Client: The target is a DUF1797 domain-containing protein from Planococcaceae.

Target sequence: MSIDYIQKSLETMRYFEKASISETFSNGGTDSYTVHYIHDNLQYEVQCSANEEIILFDSVEAASEWIHIKTNSPATQN

Starting binder: DPNSIVIFIPVKAKEIKEVLKEIKGFKEPGLSTKTKVEPLKGGFSLLTIVFTASPELTEKEEEELINKLLDFIQSLLKKIKRLNN

Consultant: All structures and binding changes here come from computer prediction, with nothing measured at the bench.

Client: What does E62Q do to the binder?

Consultant: Predicted affinity stays about level. Position 62 is in the binder's second helix, and neither glutamate nor its neutral counterpart glutamine keeps a contact with the target. The starting sequence remains the working design.

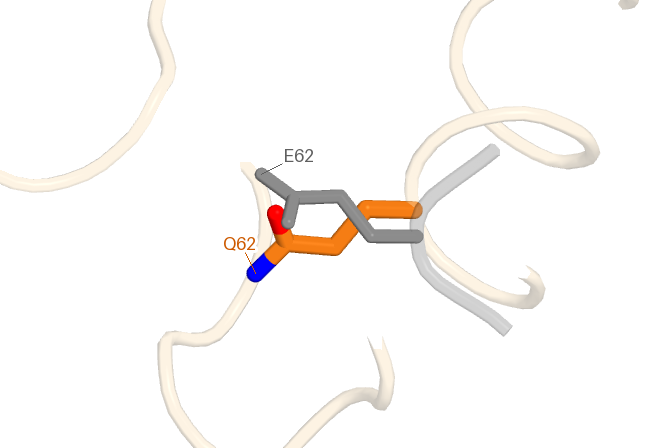
E62Q, with the old side chain gray and the new one orange; target residues, blue in close-ups, are too distant to appear. In every panel, a dashed line is a polar contact in that particular model; the text follows the consensus of the predictions, so the two can differ.

Client: And I73H, in the same helix?

Consultant: Predicted affinity falls sharply. Isoleucine only grazes target T12, and with histidine the binder cannot be placed reliably, so there are no new contacts to interpret. A polar ring may disturb the binder's own packing.

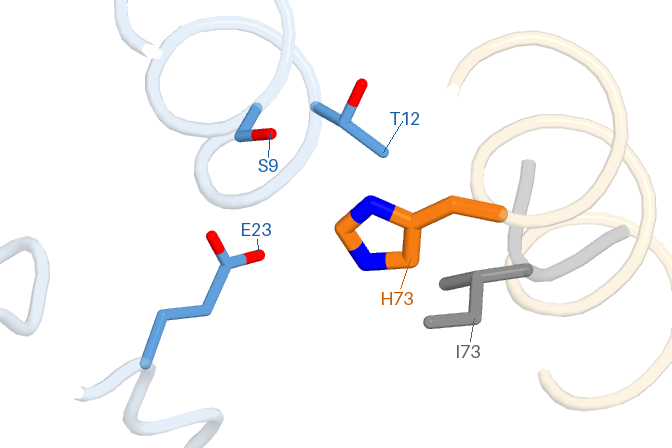
I73H with target S9, T12 and E23.

Client: How about V6F, in the first strand?

Consultant: The design is predicted to bind about equally well. Both residues hydrogen-bond to target S22 backbone to backbone, a pairing between strands that needs no particular side chain.

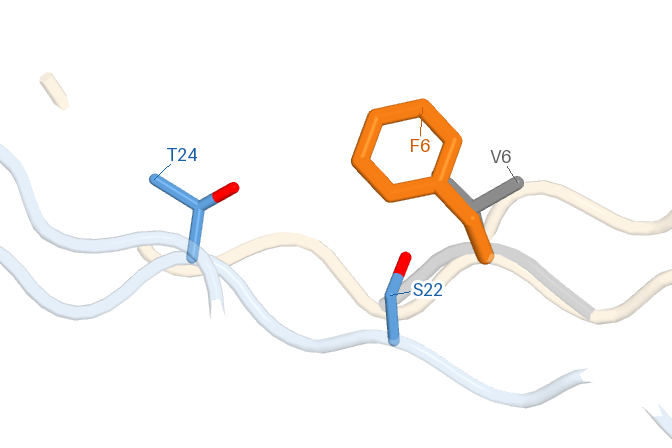
V6F with target S22 and T24.

Client: What happens with I73T?

Consultant: It is inferior by the score, although threonine rests against target T12 more fully than isoleucine does. That contact doesn't explain the loss; perhaps the smaller, more polar residue supports the binder's fold less well.

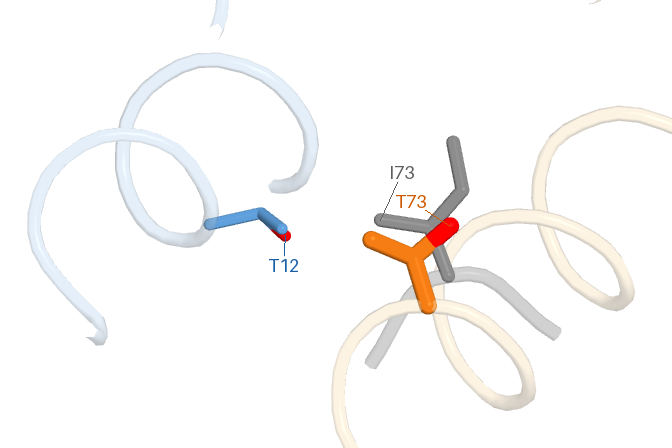
I73T beside target T12.

Client: What about I5N?

Consultant: Predicted affinity decreases greatly. Both side chains lie against target E23 from the binder's first strand, so the difference probably lies in chemistry. Isoleucine can cover the glutamate's carbon stem and favors a strand, whereas asparagine is polar and a poorer strand former.

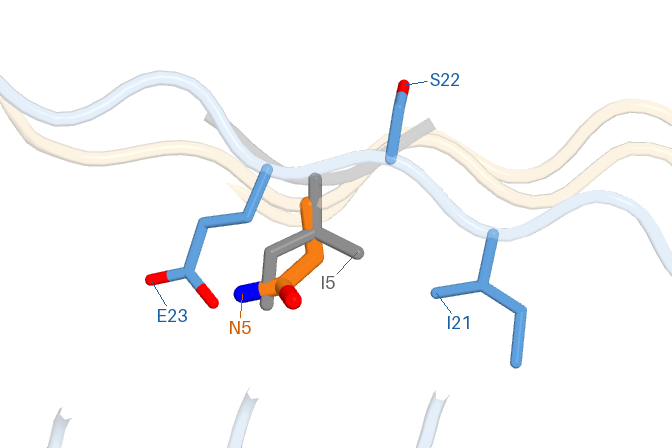
I5N with target I21, S22 and E23.

Client: How does K81E fare?

Consultant: Predicted affinity rises, and K81E enters the working design. Either residue, late in the second helix, leans on target F16. With glutamate, binder Q74 and K78 also meet F16, while binder I9 leaves it. Binder P10 loses target K18, and Q74 stops packing against target T12. Reversing the charge in this lysine-rich stretch may ease repulsion and help the helix settle around the aromatic ring.

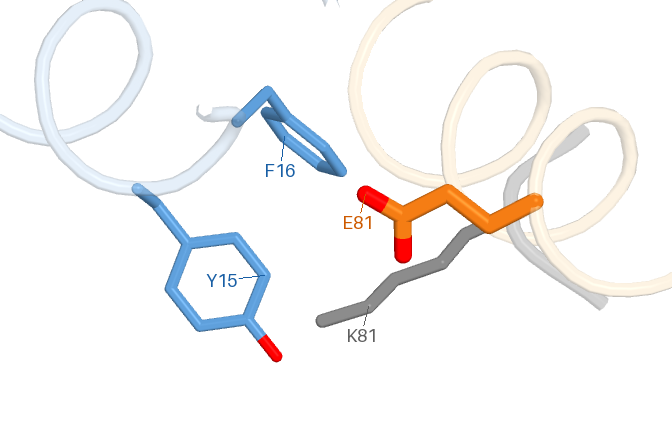
K81E with target Y15 and F16.

Client: With that in place, what does V6K do?

Consultant: It makes little difference to predicted affinity. Lysine keeps valine's main-chain hydrogen bond to target S22, and the positive charge finds no new partner.

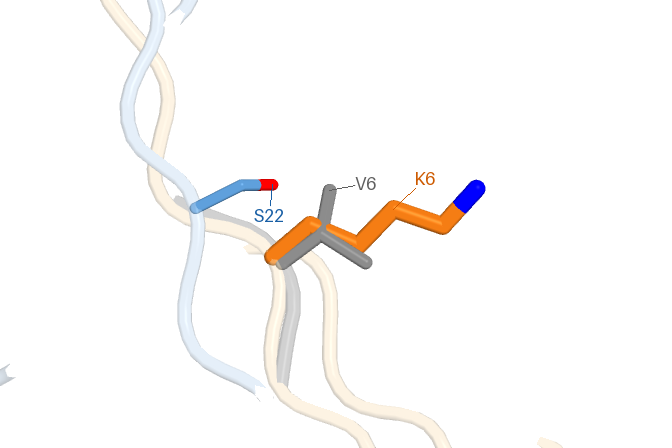
V6K beside target S22.

Client: And the opposite charge, V6E?

Consultant: The design roughly ties with the working design by the score. The backbone bond to target S22 persists. Elsewhere, binder D1 gains contact with target S32, and binder E63 loses target Y5. Valine stays.

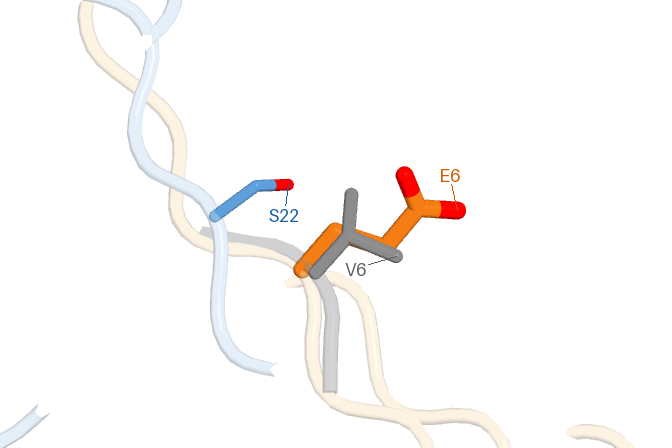
V6E beside target S22.

Client: What about F8R, further along that strand?

Consultant: Predicted affinity is essentially unchanged. Arginine gives up the ring's packing against target S20 but keeps the backbone hydrogen bond to it, which suggests that the ring contributes little.

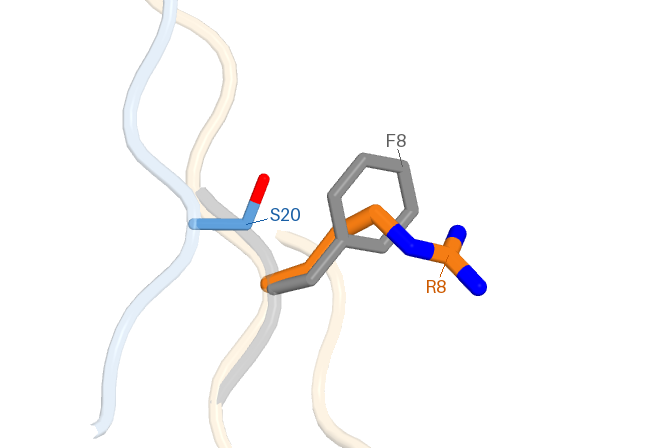
F8R beside target S20.

Client: What comes of E62L?

Consultant: This design is predicted to bind better. Glutamate has no lasting partner on the target, whereas leucine nestles against target M1. Since glutamine makes no difference here, the gain probably comes from pairing two hydrophobic side chains more than from removing a charge. E62L joins K81E in the working design.

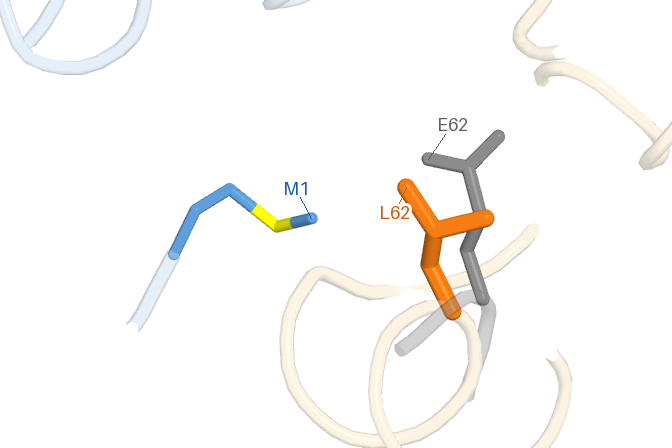
E62L beside target M1.

Client: And I9T?

Consultant: Predicted affinity holds steady. Threonine, branched like isoleucine, preserves this strand position's contact with target A19, which binder L77 now reaches too. The substitution is not kept.

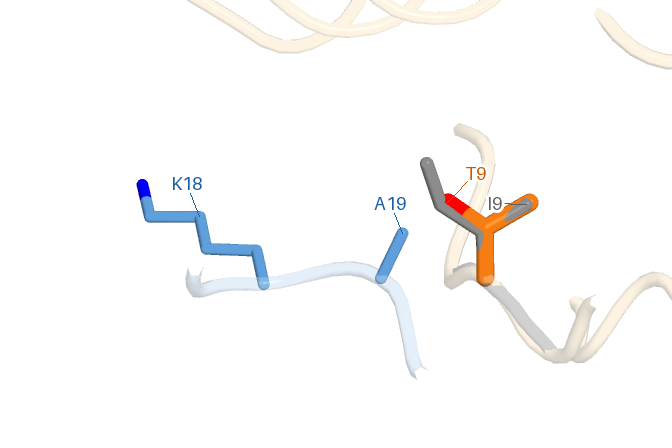
I9T with target K18 and A19.

Client: What does V37I change?

Consultant: Very little, by the score. Neither valine nor the slightly larger isoleucine engages the target consistently from this spot in the binder's second strand.

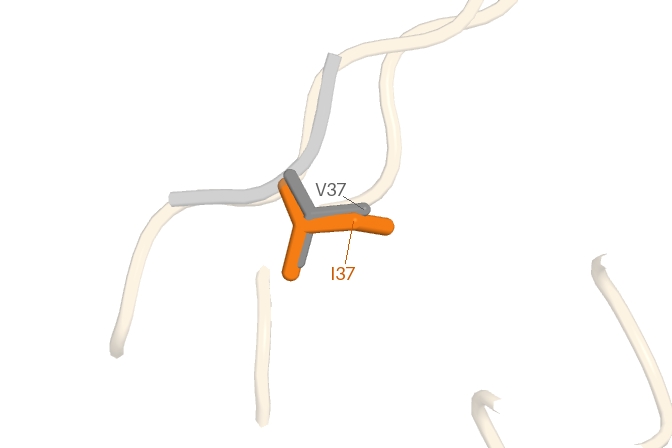
V37I, with no target residue near enough to draw.

Client: How does I73P compare?

Consultant: It is predicted to bind worse. Proline loses the faint touch on target T12, and binder E59 and L62 let go of target M1, though binder I66 picks up M1 and binder L70 meets target Y5. Proline lacks the amide hydrogen a helix needs and may distort it. Together with histidine and threonine, it suggests that I73 helps hold the binding helix in position.

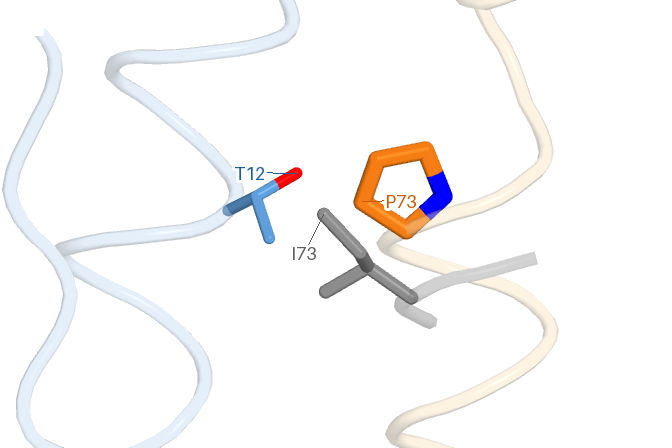
I73P beside target T12.

Client: What about I66G?

Consultant: Predicted affinity increases, so the working design now carries I66G as well. Isoleucine in the second helix presses on target Y5, which glycine hardly reaches. Binder L70 now packs against Y5, while binder E63 leaves it and gains packing on target S2 and a hydrogen bond to that residue's backbone. Binder E59 and K78 lose their packing on target M1 and Y15, respectively. Glycine usually destabilizes helices, but removing bulk here may let the neighbors fit better.

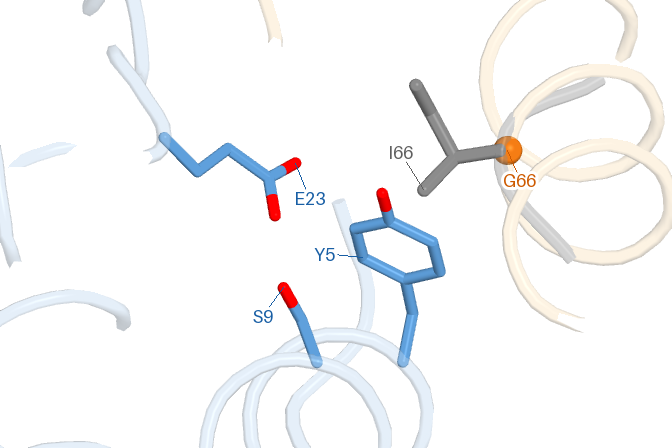
I66G with target Y5, S9 and E23.

Client: And Q74A?

Consultant: Predicted affinity scarcely moves. Alanine loses glutamine's hydrogen bond to target T12 but still touches target F16 from the helix. That bond may be worth little more than the bonds to water it replaces. Glutamine stays.

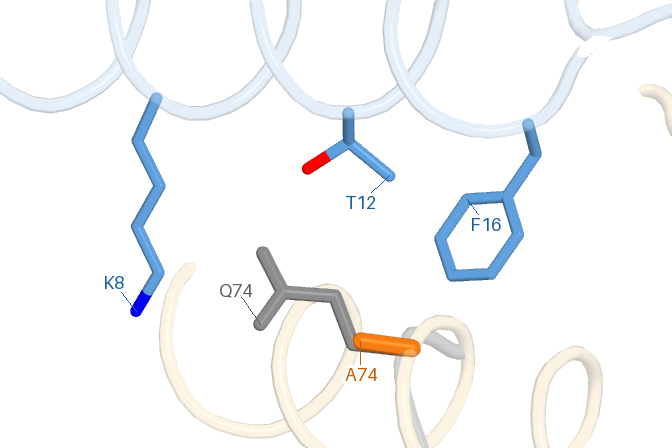
Q74A with target K8, T12 and F16.

Client: What is the result of L77K?

Consultant: The design is far inferior by the score. Leucine reaches from the helix to target F16 and I21; lysine keeps F16 but trades I21 for target Y15. Binder Q74 and K78 lose F16, and other shifts, including binder I73 onto F16 and binder L70 onto target T12, don't compensate. The likely problem is a charge placed in a hydrophobic patch.

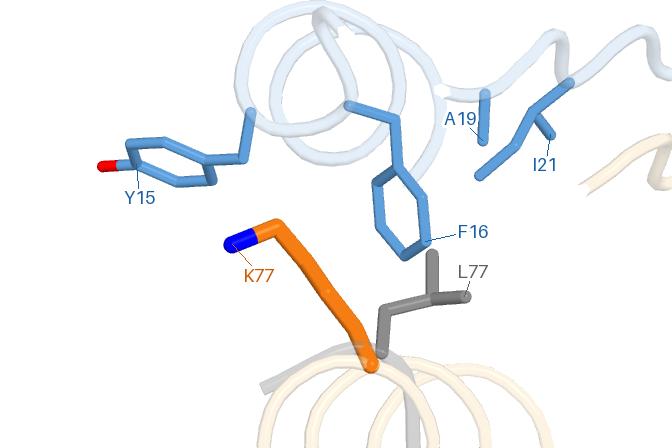
L77K with target Y15, F16, A19 and I21.

Client: How about F8L?

Consultant: It is predicted to bind much like the working design, which stays as it is. As with arginine, the packing against target S20 goes and the backbone hydrogen bond remains.

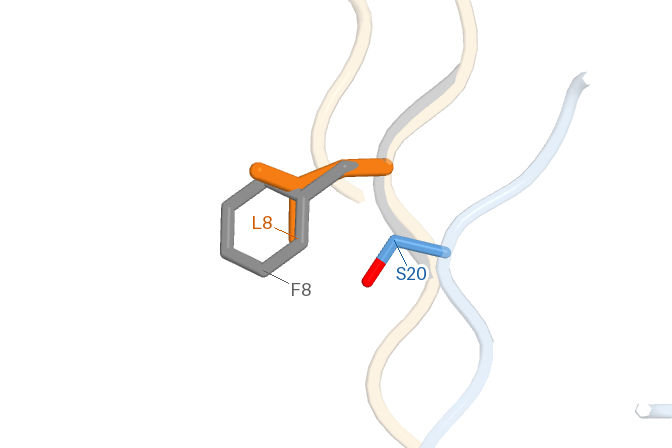
F8L beside target S20.

Client: Which design comes out best overall?

Consultant: The one combining E62L, I66G and K81E. It is predicted to bind far better than the start, with a confidently modelled interface.

Final binder: DPNSIVIFIPVKAKEIKEVLKEIKGFKEPGLSTKTKVEPLKGGFSLLTIVFTASPELTEKELEELGNKLLDFIQSLLKKIERLNN

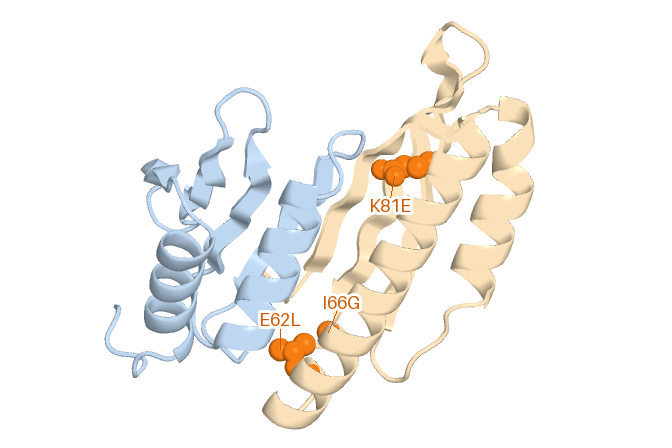
The final complex, with the target pale blue, the binder pale orange and the substitutions E62L, I66G and K81E marked by orange spheres.

Client: So what does this target want from a binder?

Consultant: The predictions favor a strand and a helix working together. Binder positions 4, 6 and 8 pair through their backbones with target T24, S22 and S20, and positions 6 and 8 accept both hydrophobic and charged side chains. Between them, binder I5 and I7 lie against target E23 and I21. Isoleucine is strongly preferred over asparagine at 5, position 7 is untested, and 9 tolerates threonine.

Along the binder's helix, they favor hydrophobic leucine at 62 for target M1, tiny glycine at 66 beside target Y5, leucine at 77 for target F16 and I21, and glutamate over lysine at 81. Binder E63 hydrogen-bonds to target S2, binder L70 covers target Y5, K8 and S9, and binder D71 forms a salt bridge with target K8, though no substitution tests these three. The hydrogen bond from binder Q74 appears dispensable.

The predictions argue against putting polar or charged residues in place of binder I5, I73 or L77, and against proline at 73, where isoleucine matters despite hardly touching the target.